Redesigning a minibinder for a transglycosylase SLT domain protein

The target was a transglycosylase SLT domain-containing protein from the Bacteroidota/Chlorobiota group.

Target sequence: MKKIIMLLYILAVTTQAGFCPNREKELIIVASEPIKPYQRLIYAVGMVESSLDTLAYNPVEKATGYFQVRPIRLKDFNDRTGKKYKLGDMYDYYKAEEVFLYYATLDLEKTAKAWNGSGYKTEKYWQKVKKYLQ

Starting binder: SKEARIQLYLELFQEQVEVITARFQGLKAAAAAAGDPEAGRRADRQFARDLKDLFQELMDLIRKVLAQ

This is the structural model for those sequences.
């Protein structure tokens, strides 16, 4: 892909994103696929974390909901974003998805590993997630 | 292929622009409702920072693909 075309695309996306709330989806170049790219990663992470159960709860870590959000992660999210979500809000799939996507990057492997944490176990976690990405 | 990887990065970037924009709009609306112009300015700075960081990440990833 040519650098000039890519730069023009990025400029158009960033300038239009500031105009209208309802136009953000219309201003993004439509992917040719029926499933958004993060939806595949979200499915895979949900399979590993909760078996897709929005009501999952791990009382040892207080990990809550589809993404198994822990209190320290939620506090960091609230501190960075100005949101005031409580742990019980993480049973709401869409609020928990907002938290997950806040930390997501353009590197899916790095995203999954960072969601798991740091240290030597993150590669094993990534291998589990990758199995569900196909 | 290089083209397929770059296309994936662009699609992820588009979705992240939507996420960042929606969060910004929510924070601006909340600041306006609270009559809190400092919260509104914080939202402006966060939005600018988030887009800058996202763009830099995209460029870094594309450069890596093109260097292979």
């Amino acid at each position: 892909m040519k650098k000039i075309i890519m730069l023009l695309y990025i400029l158009a996306v960033t300038t239009q994103a500031g105009f209208c709330p309802n136009r953000e989806k219309e201003l993004i170049i439509v992917a040719s696929e029926p499933i958004k790219p993060y939806q595949r990663l979200i499915y895979a992470v949900g399979m590993v974390e909760s078996s897709l159960d929005t009501l999952a709860y791990n009382p040892v870590e207080k990990a809550t909901g589809y993404f198994q959000v822990r209190p320290i992660r939620l506090k960091d999210f609230n501190d960075r974003t100005g949101k005031k979500y409580k742990l019980g809000d993480m049973y709401d799939y869409y609020k928990a998805e907002e938290v997950f996507l806040y930390y997501a990057t353009l590197d899916l492997e790095k995203t999954a590993k960072a969601w798991n944490g740091s240290g030597y176990k993150t590669e094993k976690y990534w291998q589990k997630v990758k199995k569900y990405l196909q | 292929s290089k083209e397929a990887r770059i296309q994936l990065y662009l699609e992820l970037f588009q979705e992240q622009v939507e996420v960042i924009t929606a969060r910004f709009q929510g924070l601006k609306a909340a600041a306006a409702a609270a009559g809190d112009p400092e919260a509104g300015r914080r939202a402006d700075r966060q939005f600018a920072r988030d887009l800058k960081d996202l763009f830099q990440e995209l460029m870094d990833l594309i450069r890596k693909v093109l260097a292979q």

None of these binders was made or assayed, and all structures and effects on binding are computed predictions.

The first trial introduced L10D/E11K/Q46E. Binder E11 lay against target P37, Q46 hydrogen-bonded to the backbone of target R80, and L10 had no lasting contact. The modelled interface deteriorated sharply. K11 still met P37, but E46 lost its bond, and in the shifted pose binder Q16 lost hydrogen bonds to target Y38 and A104. Glutamate lacks the amide donor of glutamine, which may have contributed.

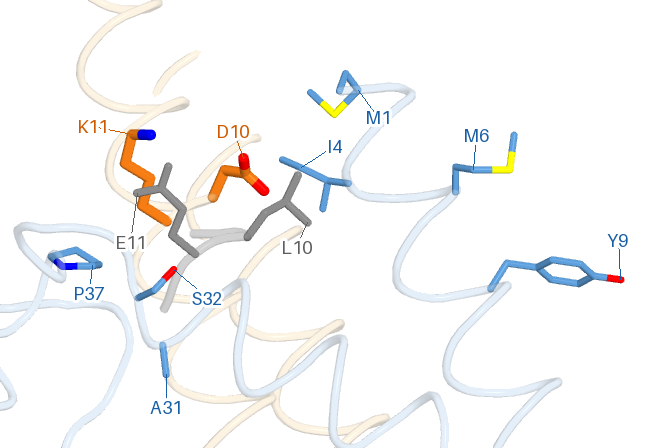
E11K and L10D near target Y9, S32 and P37, with old side chains in gray, new ones in orange and target residues in blue. These views use one predicted model apiece and draw its polar contacts as dashes; some don't hold up in repeat predictions, and the text doesn't count them.

Trial 2 applied L10W/L12Y/L61V to the starting design. L12, in the binder's first helix, nestled among target P37, Y38, L106 and L108, while L61, in the second, touched L106. The variant ranked far lower, and no reliable pose emerged. Tyrosine may have been too bulky for the hydrophobic site, although its effect could not be separated from the others.

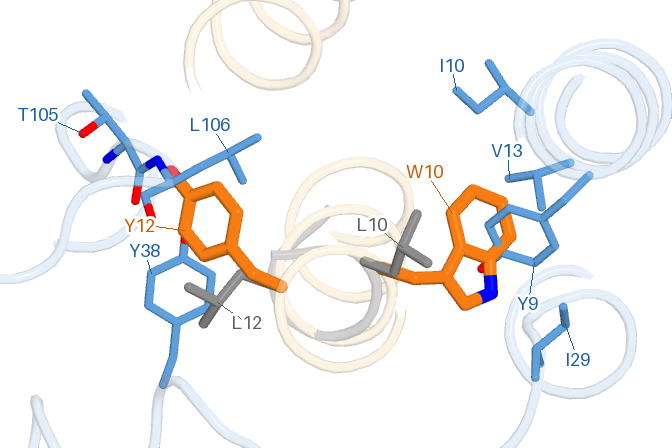
L12Y and L10W overlaid on the earlier pose, near target Y38, T105 and L106.

Next came A22P/L61I, replacing an alanine with no regular target contact and the leucine beside target L106. Predicted binding was greatly reduced, and the binder could not be placed with confidence. Proline cannot donate a backbone hydrogen bond and probably disrupted the first helix, so the result said little about isoleucine.

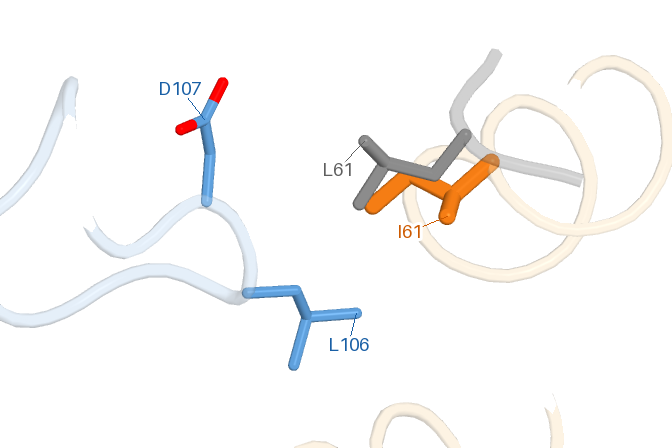
L61I beside target L106 and D107.

In trial 4, I6Y/L10E/L12H changed two noncontacting binder residues and the leucine lodged between target Y38 and L106. This design was far inferior by the score and had no dependable pose. A polar histidine plausibly suited that nonpolar site poorly.

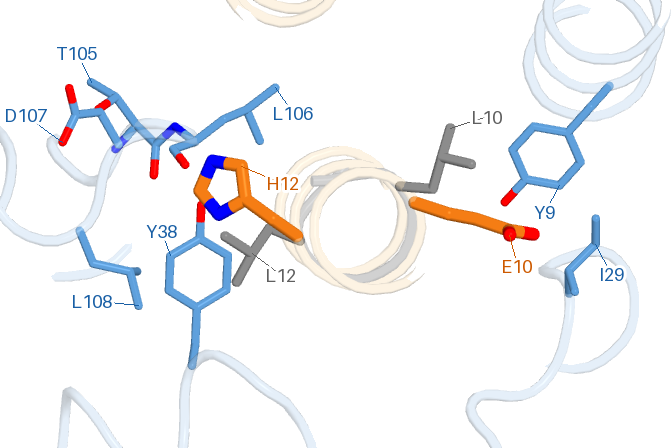
L12H and L10E overlaid on the earlier pose, near target Y38, L106 and L108.

Trial 5 combined E11L/L12M/F55L. Binder E11 and L12 both touched target P37, with L12 also reaching Y38, L106 and L108; F55 had no persistent partner. The variant ranked much lower. L11 and M12 kept those contacts and L55 met target L7, but the binder moved, and its E15 and Q16 lost their hydrogen bonds to target Y38. Preserving hydrophobic contact apparently did not suffice when the neighboring polar bonds were disturbed.

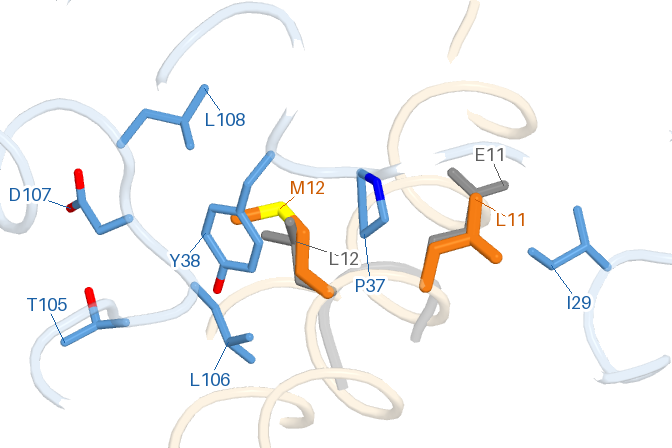
L12M and E11L near target P37, Y38, L106 and L108.

The sixth trial was L10W/T21L/R23W. Of these binder residues only R23 engaged the target, resting on T81 and Y102. A much weaker binder was predicted. W23 retained T81 but exchanged Y102 for K83, and binder Q16 again lost its bonds to target Y38 and A104. The rigid indole may have displaced the helix where a flexible arginine had fitted.

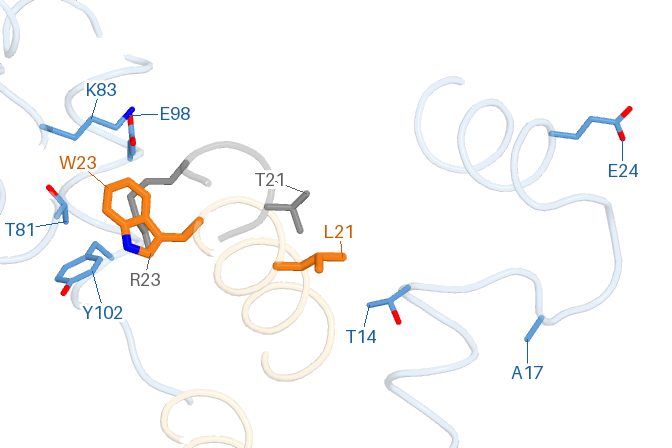
R23W and T21L near target T81, K83, E98 and Y102.

Trial 7 made the replacements I6E/F13V/E57D. Binder I6 had no steady partner, F13 touched target L106, and E57 lay along T105 and L106, hydrogen-bonding to T105 and the L106 backbone. Predicted binding fell steeply, leaving no trustworthy pose. Valine and aspartate are shorter than the residues they replaced, and either might have failed to reach this loop.

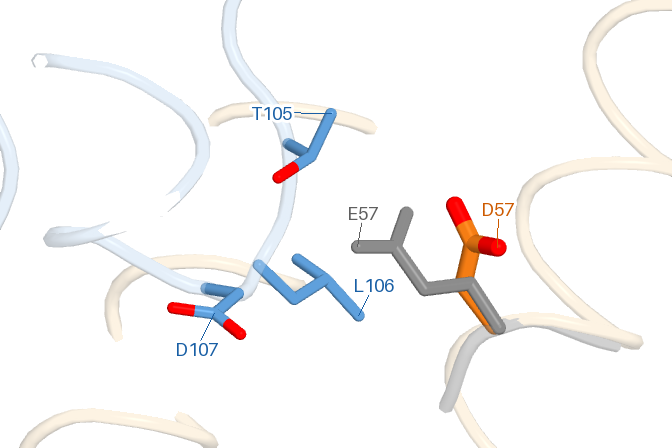
E57D overlaid on the earlier pose, beside target T105, L106 and D107.

E15T/E18N/Q25H followed. Binder E15 contacted target K36 and Y38 and bonded to the Y38 backbone, E18 formed a salt bridge with K36, and Q25 had no stable contact. The modelled interface deteriorated greatly. T15 kept only its packing with Y38, N18 lost the bridge, and binder F13 slipped off target L106. Removing both negative charges beside the target lysine was a likely cause.

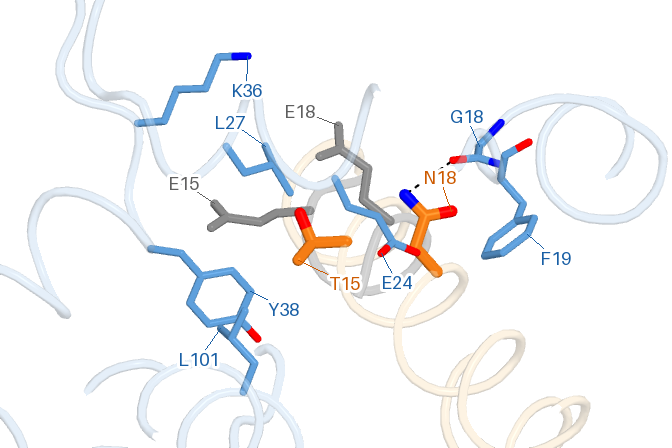
E15T and E18N near target K36, Y38 and L101.

Trial 9, still on the starting design, introduced Q16K/L27S. Binder Q16 hydrogen-bonded to target Y38 and to the backbone of L101 and A104, while L27 only grazed T81. Predicted binding was improved, and the variant became the working design. In an adjusted pose, K16 gave up the Y38 bond but bonded to the backbone of L101, Y102 and A104; S27 made no lasting contact. A lysine ammonium group suits the carbonyl oxygens exposed where a helix ends, making K16 the likelier contributor, though it was not tried alone.

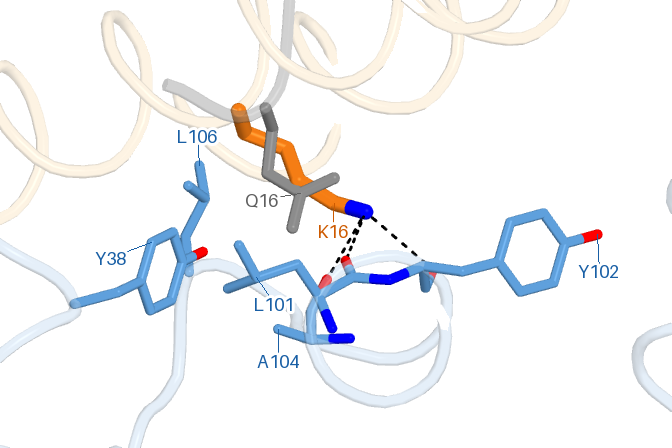
Q16K among target Y38, L101, Y102 and A104.

In trial 10, the working design received E3Q/E15N. Binder E3 had no regular partner, whereas E15 now touched target K36, P37 and Y38 and retained its backbone bond. The variant ranked far lower. N15 preserved all these contacts despite a shift in pose, so they did not explain the decline. Loss of negative charge near K36 was one possibility.

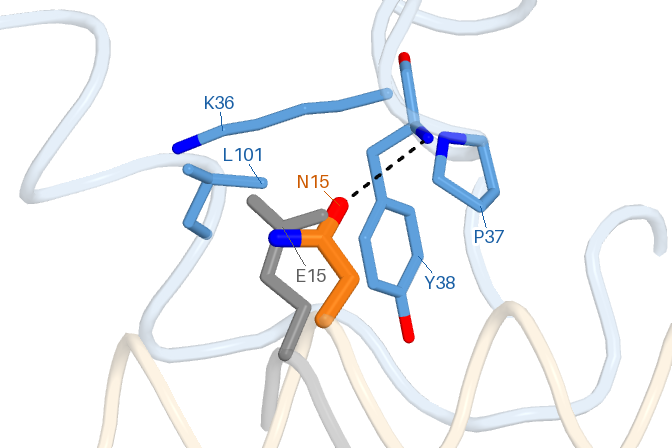
E15N beside target K36, P37 and Y38.

Trial 11 tested Y9V/Q14I. Binder Y9 brushed target L106, and binder Q14 rested on the target's own Y9. The result was inferior by the score. V9 packed against L106, but I14 had no steady partner. The lost contact, or the modest helix propensity of these β-branched residues, may have outweighed the gain.

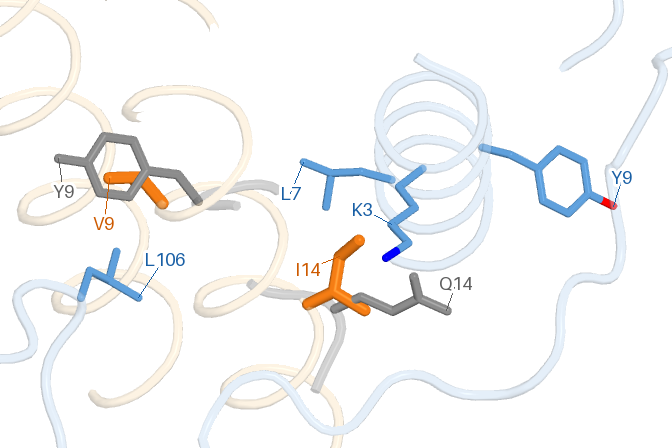
Q14I and Y9V near target L7, Y9 and L106.

Trial 12 paired F13I/E15N. Binder F13 touched target Y9 and L106, and E15 lay against K36, P37 and Y38. The design was expected to be a far weaker binder, and its placement was uncertain. Because E15N had already appeared in an unfavorable variant, the decline could not be assigned to losing the aromatic ring.

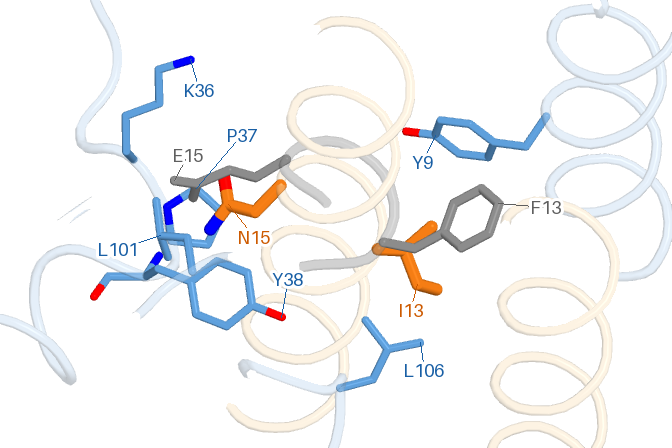
E15N and F13I overlaid on the earlier pose, near target K36, Y38 and L106.

D44E/F55W/M59V then altered second-helix residues that made no consistent target contact. Predicted binding was essentially unchanged, and the working design was retained. Only W55 reached the target, skimming L11. These positions probably tolerated change because they contributed little to the interface.

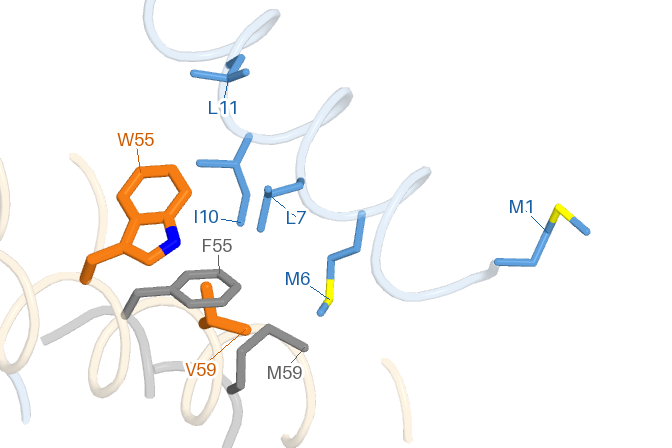
F55W and M59V near target L7, I10 and L11.

Trial 14 introduced K16E/M59E. Binder K16 bonded to the backbone of target L101, Y102 and A104, while M59 had no stable contact. The variant ranked much lower and yielded no credible pose. Unlike glutamine or lysine, a carboxylate cannot donate hydrogen bonds to carbonyl oxygens and would probably be repelled, although M59E may also have mattered.

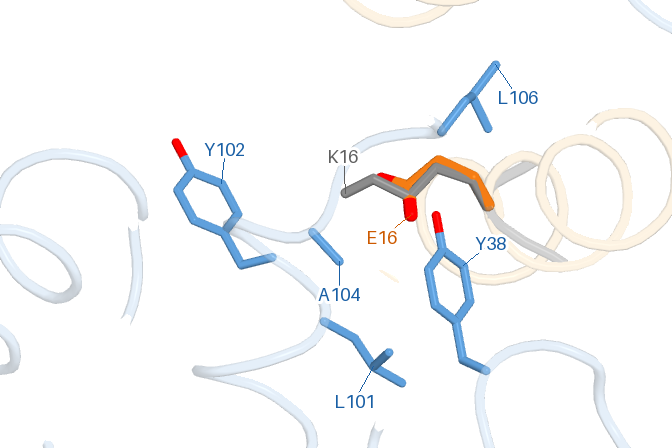
K16E overlaid on the earlier pose, near target L101, Y102 and A104.

In trial 15, the replacements were F13Y/A22R/E38K. Binder F13 met target Y9 and L106; binder A22 and E38 had no persistent partners. The modelled interface improved, and this variant became the working design. Y13 kept the L106 contact in a shifted pose, while R22 and K38 formed no steady contacts. The retained ring may explain why tyrosine was tolerated, but these contacts did not account for the gain.

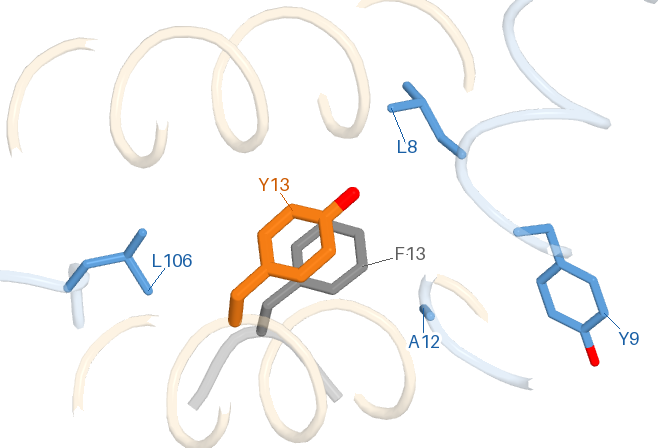
F13Y near target L8, Y9, A12 and L106.

Trial 16 applied L12A/A33R/A34E to that design. Binder L12 contacted target P37, Y38, L106 and L108, and neither alanine engaged the target. Predicted binding was reduced. A12 no longer reached L108, and R33 and E34 found no partners. The shifted binder gained some packing elsewhere, but its K16 lost bonds to target L101 and Y102, and its E57 lost the bond to T105. Alanine probably underfilled the site and let the helices settle differently.

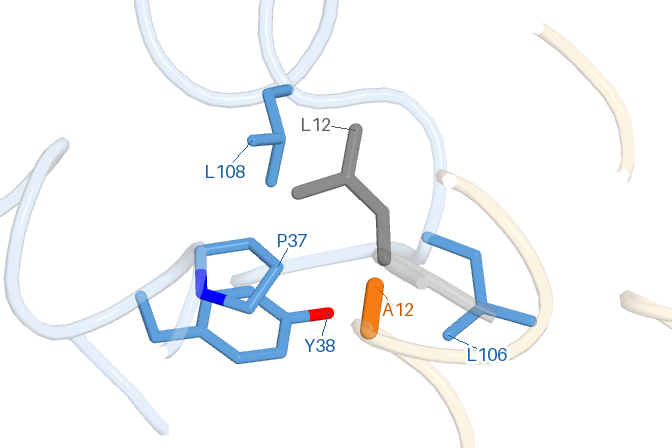
L12A among target P37, Y38, L106 and L108.

The best design overall came from trial 15 and carried F13Y/Q16K/A22R/L27S/E38K. It ranked higher than the starting binder, and its interface was predicted with confidence.

Final binder: SKEARIQLYLELYQEKVEVITRRFQGSKAAAAAAGDPKAGRRADRQFARDLKDLFQELMDLIRKVLAQ

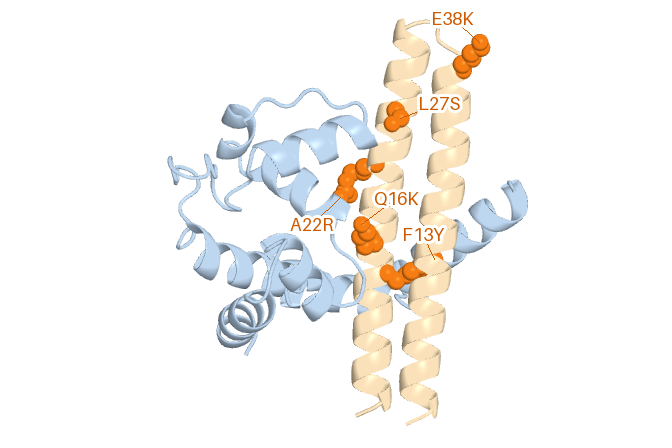
The final complex, with the target in pale blue, the binder in pale orange and side chains that differ from the start as orange spheres.

For this target, the predictions favor a hydrophobic center ringed by well-placed polar groups, although every trial changed several residues and single-position preferences remain inferences. Leucine at binder position 12 fits among target P37, Y38, L106 and L108. An aromatic residue at 13 and leucines at 54, 58 and 61 surround target L106, while binder V19 covers L101.

Around this center, the models favor a hydrogen-bond donor, preferably lysine, at binder position 16, facing the backbone of target L101, Y102 and A104. They favor glutamates at 15 and 18 beside target K36, and at 57 against T105 and L106. Arginine at 23 lies on target T81 and Y102 and, in the final model, forms a salt bridge with E98.

The predictions argue against an acid at binder position 16, shorter neutral residues at 15 and 18, tryptophan at 23, departures from leucine at 12, β-branched residues at 13 and proline within the first helix.